The target was a histidine kinase-like ATPase domain-containing protein from Mucilaginibacter.

Target sequence: MAGKRFDFLNNDETITPVLKQILEYIKSALPAKVNADNTLFKAKIIITELLTNALKHSHSKNTIIDVKITNKILTITKTNYSDPLALIAKTNASRHTVAITKDMLHTLYAKFTAKDQLQFIYEENNIDDTSSINDIIEHFGLLIITKAADIFVYTYDHHLRSNTFVVTIEY

Starting minibinder sequence: MKTVEEKRKELKELKEESKKEPPSIELLMRIRKLGLALFDAVMNGEGDVDLAVETLIFNSMYAIPLKEYLEEEEKKKKNN

Predicted complex (target, then binder):
Amino acid sequence: MAGKRFDFLNNDETITPVLKQILEYIKSALPAKVNADNTLFKAKIIITELLTNALKHSHSKNTIIDVKITNKILTITKTNYSDPLALIAKTNASRHTVAITKDMLHTLYAKFTAKDQLQFIYEENNIDDTSSINDIIEHFGLLIITKAADIFVYTYDHHLRSNTFVVTIEY
Amino acid sequence: MKTVEEKRKELKELKEESKKEPPSIELLMRIRKLGLALFDAVMNGEGDVDLAVETLIFNSMYAIPLKEYLEEEEKKKKNN
Repeated sequence: MAGKRFDFLNNDETITPVLKQILEYIKSALPAKVNADNTLFKAKIIITELLTNALKHSHSKNTIIDVKITNKILTITKTNYSDPLALIAKTNASRHTVAITKDMLHTLYAKFTAKDQLQFIYEENNIDDTSSINDIIEHFGLLIITKAADIFVYTYDHHLRSNTFVVTIEY
Repeated sequence: MKTVEEKRKELKELKEESKKEPPSIELLMRIRKLGLALFDAVMNGEGDVDLAVETLIFNSMYAIPLKEYLEEEEKKKKNN
């Protein structure tokens, strides 16, 4: 098992250097026999969207990216300390699945798997409706991550006031 | 169907248009459409990874000033 922690200052000038550092680590830590191109592309997209999401919600100065590589599984964890996603704050905990946004071909859903814990899921559809303006701005990155990942889970810890995004890629 | 070179030119044109004030939802949707097409092509094994990533970064970075602009416009309406 391999793992490394990266600190991202929430600054647009540091996205490319941090992304490069993380991808170089993932490339070095993946088994040599694995065709890494697809995994690195997915990781590149996922980390990009996680870092730009941090800039959009820049209430904290720092974002932590943890990378763990185990047999056949790459796990990318983003942690920041701020208020929870508005979806958690506004949504009654009794709801099990809520539609968040749509693109031309897909609908993004958040499934409540426990109190303050969401799993993101997308489904294919042929509906051409555009989400609200806020959904377009806020949730497009989540849809991209969900399409690239095998598992995408969000958890909020009220004691620590921490948001944790866990992305799993099976390689 | 557009080639990678044609899509790269489209991205360059969108970046030039993004310099105009104010930021616009219409422009964001055009960047998003290009980004999705590039992403889907790579997921199907036929795309240019670097162009897809560049376009998705641009989409995300453009959304920031657009969000700020829209929030300021809402404040003006409430104060009127």

All structures and binding outcomes described here were predicted by computer, not measured.

## Variant 1: positions 38 and 60

Per the model, L38H+S60A probably left affinity for the target unaltered. Neither leucine nor histidine at position 38, in the binder's second helix, made steady contact. In its third helix, Ser60 had hydrogen-bonded to target Glu49. Alanine lost that bond but still lay against target Thr52, while binder Lys67 gained a hydrogen bond to the backbone of target Lys56. The serine hydroxyl appeared dispensable, and the starting design remained the template.

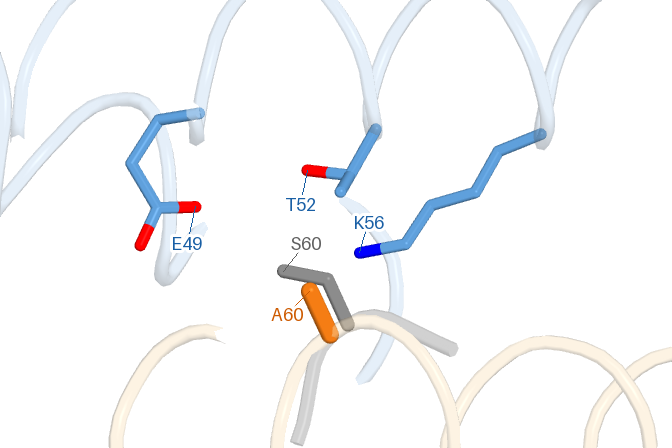
S60A is shown near target Glu49, Thr52 and Lys56, with the old side chain gray, the new one orange and target residues blue. Here and below, any dashes link polar atoms that lie close in one sampled model; the text goes by what most predictions agree on, which may be fewer bonds.

## Variant 2: positions 40 and 67

D40Y+K67A was predicted to be a large impairment. Binder Asp40, in the second helix, had formed a salt bridge with target Lys147, and binder Lys67 another with target Glu138. With both charges gone, the model could not place the binder reliably. Losing the charge pairs together may have been responsible, although the bulk of tyrosine could also have interfered.

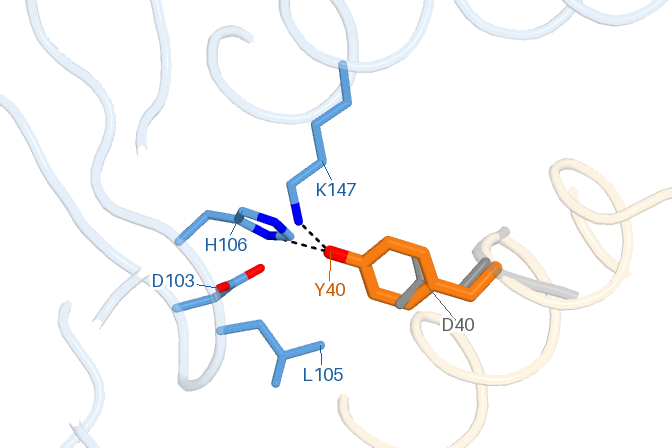
D40Y is shown with target Asp103, His106 and Lys147.

## Variant 3: positions 32 and 60

Relative to the template, R32V+S60N made the predicted interaction neither stronger nor weaker. Valine, in the binder's second helix, met target Phe140 as arginine had. Binder Asn60 kept the hydrogen bond to target Glu49 and added one to Thr52. Hydrophobic contacts were gained and lost elsewhere, so the extra bond brought no evident net benefit, and the template was kept.

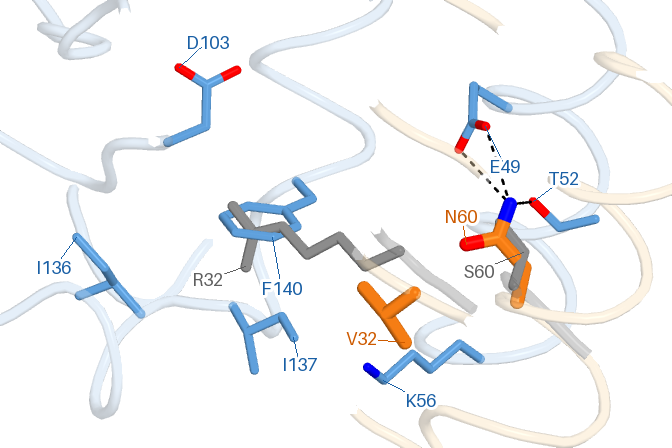
S60N and R32V are shown with target Glu49, Thr52 and Phe140.

## Variant 4: positions 42 and 67

According to the model, V42Q+K67Y probably lowered affinity. At the binder's position 42, in the second helix, glutamine retained valine's contact with target Phe41 but set a polar amide beside the ring. Binder Tyr67 replaced the salt bridge to target Glu138 with a hydrogen bond, and binder Ile64 lost touch with target Lys56. Either a poorer hydrophobic match or the missing charge could have explained the decline.

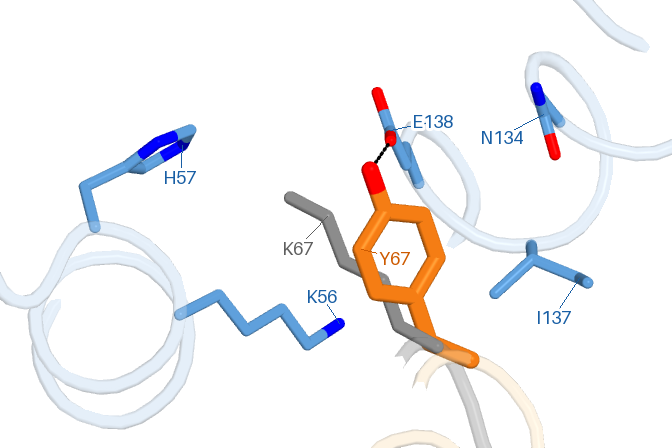
K67Y is shown with target Lys56, Ile137 and Glu138.

## Variant 5: positions 32 and 64

For R32I+I64V, the prediction was a severe impairment. Binder Arg32 had rested against target Phe140, and Ile64, in the third helix, against target Leu55 and Lys56. No dependable complex emerged. Since valine had been tolerated at position 32, suspicion fell partly on the shortening of Ile64, but neither change was tested alone.

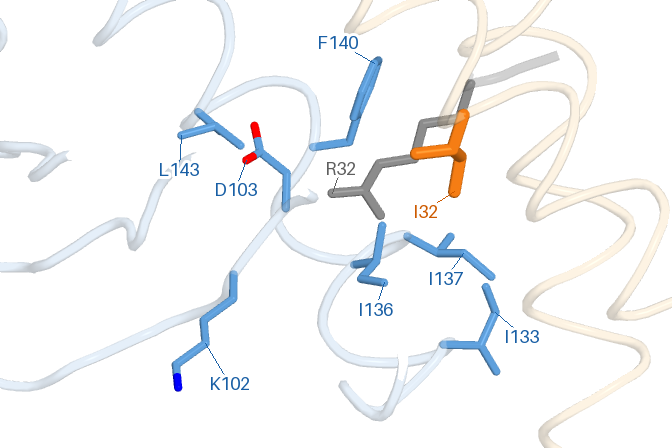
R32I is shown with target Asp103, Ile136 and Phe140.

## Variant 6: positions 56 and 67

Compared with the template, L56H+K67V weakened the modelled interaction. Leu56, in the binder's third helix, had lain against target Ile45 and Phe140. Histidine left Phe140, reached Thr48 and Ile144, and hydrogen-bonded to Glu49 and the Ile45 backbone. Binder Val67 only grazed target Ile137 and could not pair with Glu138. The binder shifted, and its Val53, Ile57 and Asn59 each lost contacts. The new hydrogen bonds apparently did not repay these losses.

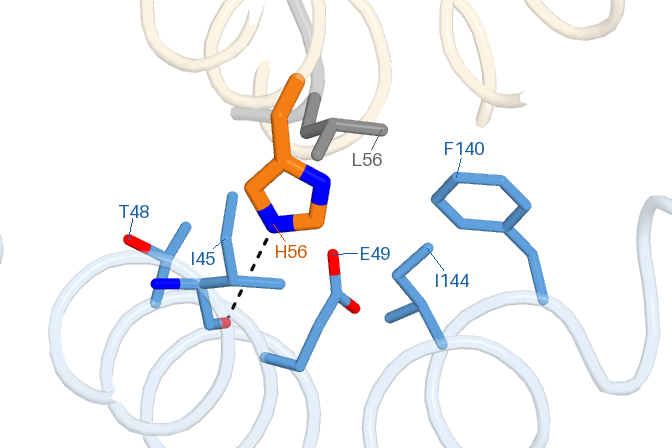
L56H is shown with target Ile45, Glu49 and Phe140.

## Variant 7: position 32

The model indicated that R32Q probably raised affinity. Glutamine preserved the contact with target Phe140 and added a hydrogen bond to the backbone of Ile136, in a target loop. A neutral amide can donate or accept such bonds, and its shorter reach probably suited this loop better than arginine's. Binder Leu36 also reached target Lys147, while binder Ser60 lost its bond to target Glu49. As the only change, R32Q could be credited with the gain, and the variant became the template.

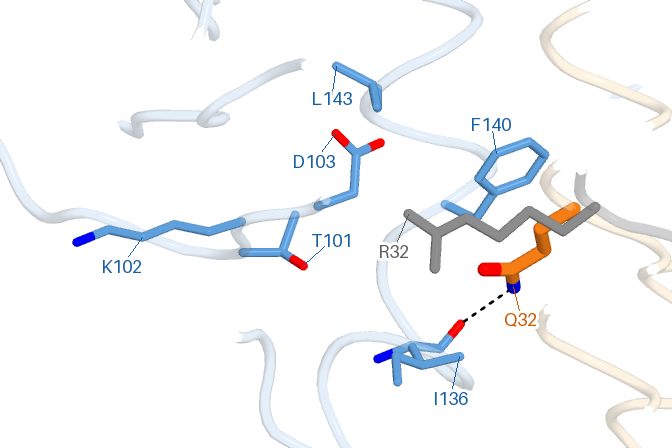
R32Q is shown with target Asp103, Ile136 and Phe140.

## Variant 8: positions 50 and 52

D50F+A52G amounted to a large predicted impairment, with no trustworthy placement on the target. In the binder's third helix, Asp50 had formed a salt bridge with target Lys44, whereas Ala52 had only brushed target Ile45. Phenylalanine removed the charge pair, and glycine tends to destabilize helices, so the interface, the fold or both may have suffered.

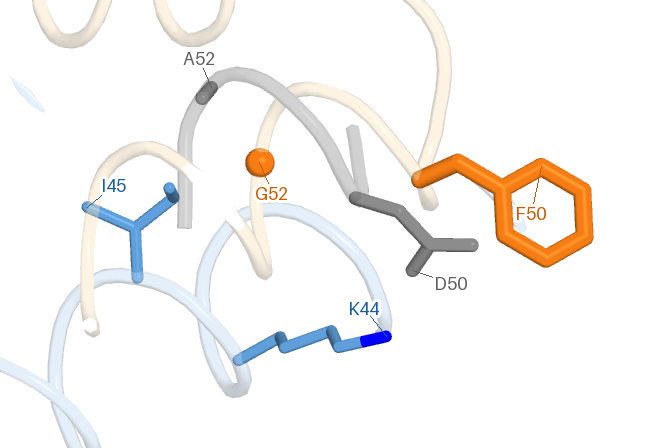
D50F and A52G are overlaid on the template's pose beside target Lys44 and Ile45.

## Variant 9: positions 32 and 39

Against the template, Q32M+F39G made the predicted interaction much weaker, and the binding arrangement became uncertain. Phe39, in the binder's second helix, had occupied a largely hydrophobic patch formed by target Phe41, Ile45, Ile144, Lys147 and Ala148. Glycine offered nothing to fill it, which was the likeliest cause. However, binder Met32 also lacked the amide that had bonded to the target's Ile136 backbone.

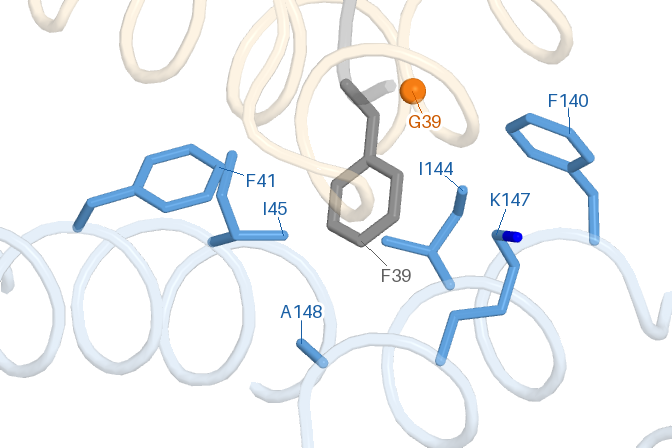
F39G is overlaid on the template's pose among target Phe41, Ile45, Ile144, Lys147 and Ala148.

## Variant 10: positions 42 and 50

By the model's estimate, V42I+D50Y probably cut affinity sharply. Isoleucine was a modest enlargement of binder Val42, next to target Phe41, whereas tyrosine removed the acid that had paired with target Lys44. No credible complex was found. The resemblance to variant 8 pointed toward binder Asp50, without clearing the isoleucine.

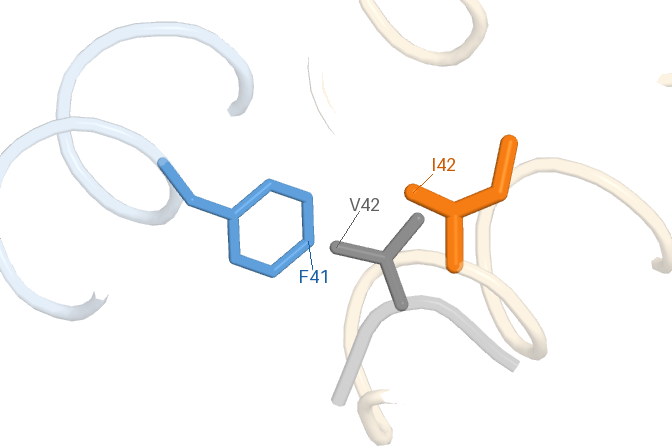
V42I is overlaid on the template's pose beside target Phe41.

## Variant 11: positions 42 and 56

V42L+L56M was, in the prediction, a probable wash. Binder Leu42 maintained the contact with target Phe41. Binder Met56 stayed against target Ile45 but traded Phe140 and Ile144 for Thr48 and Glu49. Both positions seemed to accept another hydrophobic side chain, and the template stayed as it was.

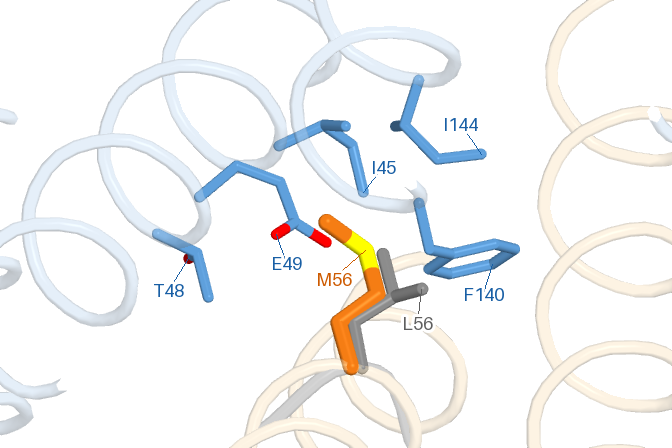
L56M is shown with target Ile45, Thr48, Glu49, Phe140 and Ile144.

## Variant 12: positions 60 and 61

Relative to the template, S60A+M61L strengthened the predicted interaction. Binder Ala60 gave up serine's hydrogen bond to target Thr52 but remained against that residue. Next along the helix, Leu61 touched target Asp12, where methionine had touched Leu55. Binder Leu56 also gained contact with target Glu49, and binder Ile57 with target Ile15. Alanine and leucine both favor helices and may have seated this one more snugly. S60A had shown no benefit in variant 1, but its different context prevented crediting M61L alone. Both changes were carried forward.

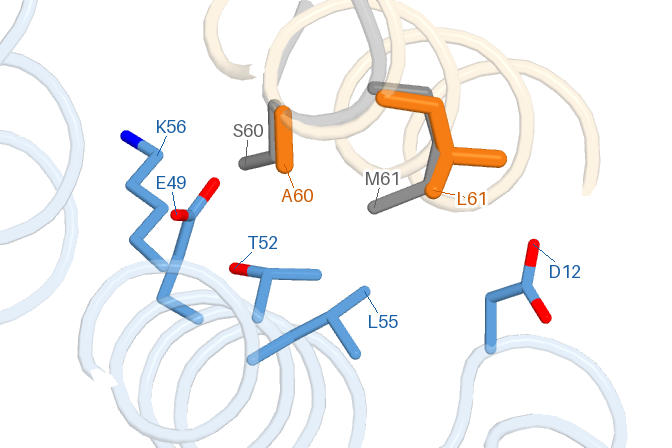
S60A and M61L are shown with target Asp12, Thr52 and Leu55.

## Variant 13: positions 41 and 67

In the model, A41M+K67R probably made no difference to affinity. Position 41, in the binder's second helix, had no lasting target contact before or after. Binder Arg67 preserved the salt bridge with target Glu138 and added a hydrogen bond to the target's Lys56 backbone. Unlike the earlier replacements here, arginine retained the positive charge, which may explain why it was tolerated. Neither change was adopted.

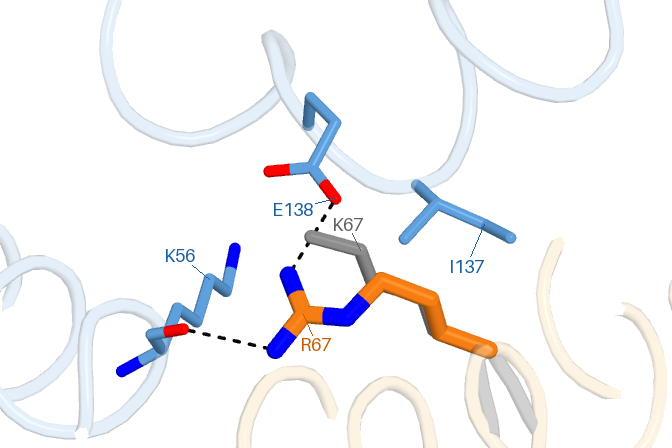
K67R is shown with target Lys56, Ile137 and Glu138.

## Variant 14: positions 28 and 63

L28E+A63S was a probable improvement in predicted binding. Leu28, in the binder's second helix, had touched target Ile136 and Ile137; glutamate kept only Ile136. Ser63, in the third helix, merely skimmed target Lys56, as alanine had. These direct contacts did not explain the gain.

Nearby, however, binder Met29 gained contacts with target Asn134 and Asp135, and binder Gln32 moved its hydrogen bond from the backbone of target Ile136 to that of Ile137. A better fit along this loop may have outweighed the losses, including the salt bridge from binder Asp40 to target Lys147. This variant became the template.

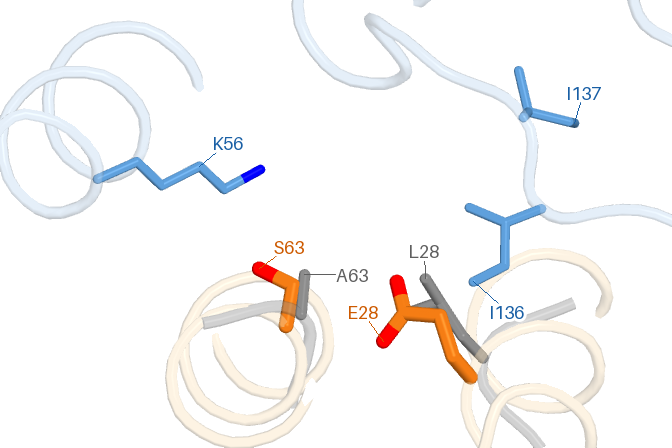
L28E and A63S are shown with target Lys56, Ile136 and Ile137.

## Variant 15: positions 36 and 57

Set against the template, L36Y+I57M made the computed interaction weaker. Tyr36, in the binder's second helix, kept leucine's contact with target Phe140 and hydrogen-bonded to Lys147, but left Asp103. Binder Met57 retained target Thr48 and lost Ile15. The binder moved, gaining contacts near target Phe41 while its Glu28 and Met29 parted from target Ile136. The larger ring or the unbranched methionine may have disturbed the fit along the loop.

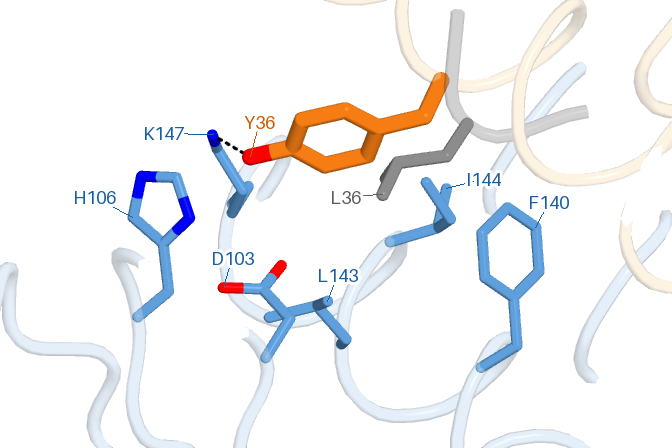
L36Y is shown with target Asp103, Phe140 and Lys147.

## Variant 16: positions 42 and 50

Per the model, V42R+D50Y probably lowered affinity greatly, leaving no reliable binding geometry. Binder Val42 had offered a hydrophobic surface to target Phe41, and binder Asp50 a negative charge to target Lys44. Arginine introduced positive charge near a lysine-rich target helix, while tyrosine again removed the salt bridge. Every aromatic replacement of Asp50 had fared this way, though always alongside another change.

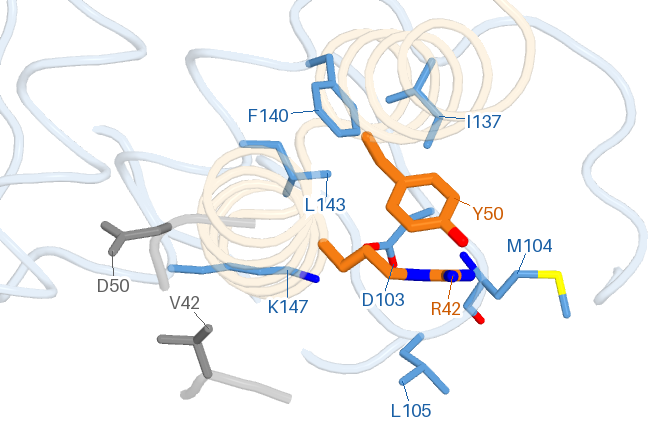
V42R and D50Y are overlaid on the template's pose, with target Asp103, Phe140 and Lys147 among the residues drawn.

## What the predictions favored

The best design was variant 14, carrying L28E+R32Q+S60A+M61L+A63S. Its interface was modelled with confidence, and its predicted binding was far better than that of the starting design.

Final sequence: MKTVEEKRKELKELKEESKKEPPSIELEMRIQKLGLALFDAVMNGEGDVDLAVETLIFNALYSIPLKEYLEEEEKKKKNN

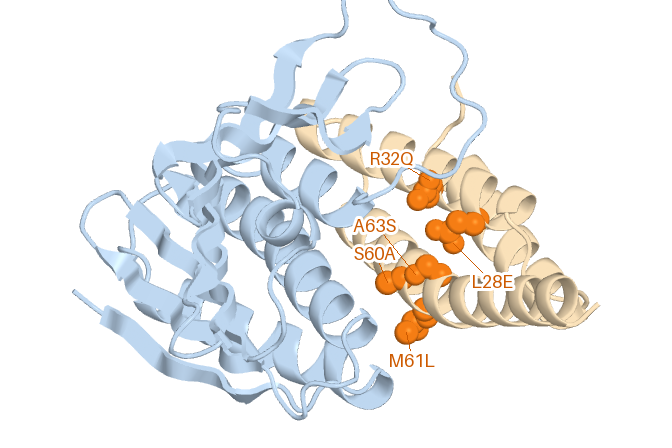
The final complex is shown with the target pale blue, the binder pale orange and the changed side chains as orange spheres.

The predictions favored a hydrophobic face across the binder's second and third helices. Its large aromatic residue, Phe39, lay against target Ile45, Ile144, Lys147 and Ala148. Binder Val42, Met43 and Val49 covered target Phe41, while binder Leu36 and Leu56 met target Phe140. Further along, binder Ile57, Ala60, Leu61 and Ile64 followed the target's helical surface. Similar hydrophobic residues were tolerated at positions 42 and 56, and position 60 needed no hydrogen bond.

The favored polar groups were glutamine at binder position 32, bonded to the backbone of the target loop that binder Met29 also touched, and aspartate at position 50, opposite target Lys44. Lysine or arginine was the safer choice at binder position 67, although its salt bridge was not among the final contacts.

The predictions argued against glycine at binder position 39 or 52, aromatic residues at 50, polar residues at 42 or 56, and shortening Ile64, though each warning came from paired changes. They also disfavored gaining a hydrogen bond at the cost of shifting the binder away from its established hydrophobic and loop contacts.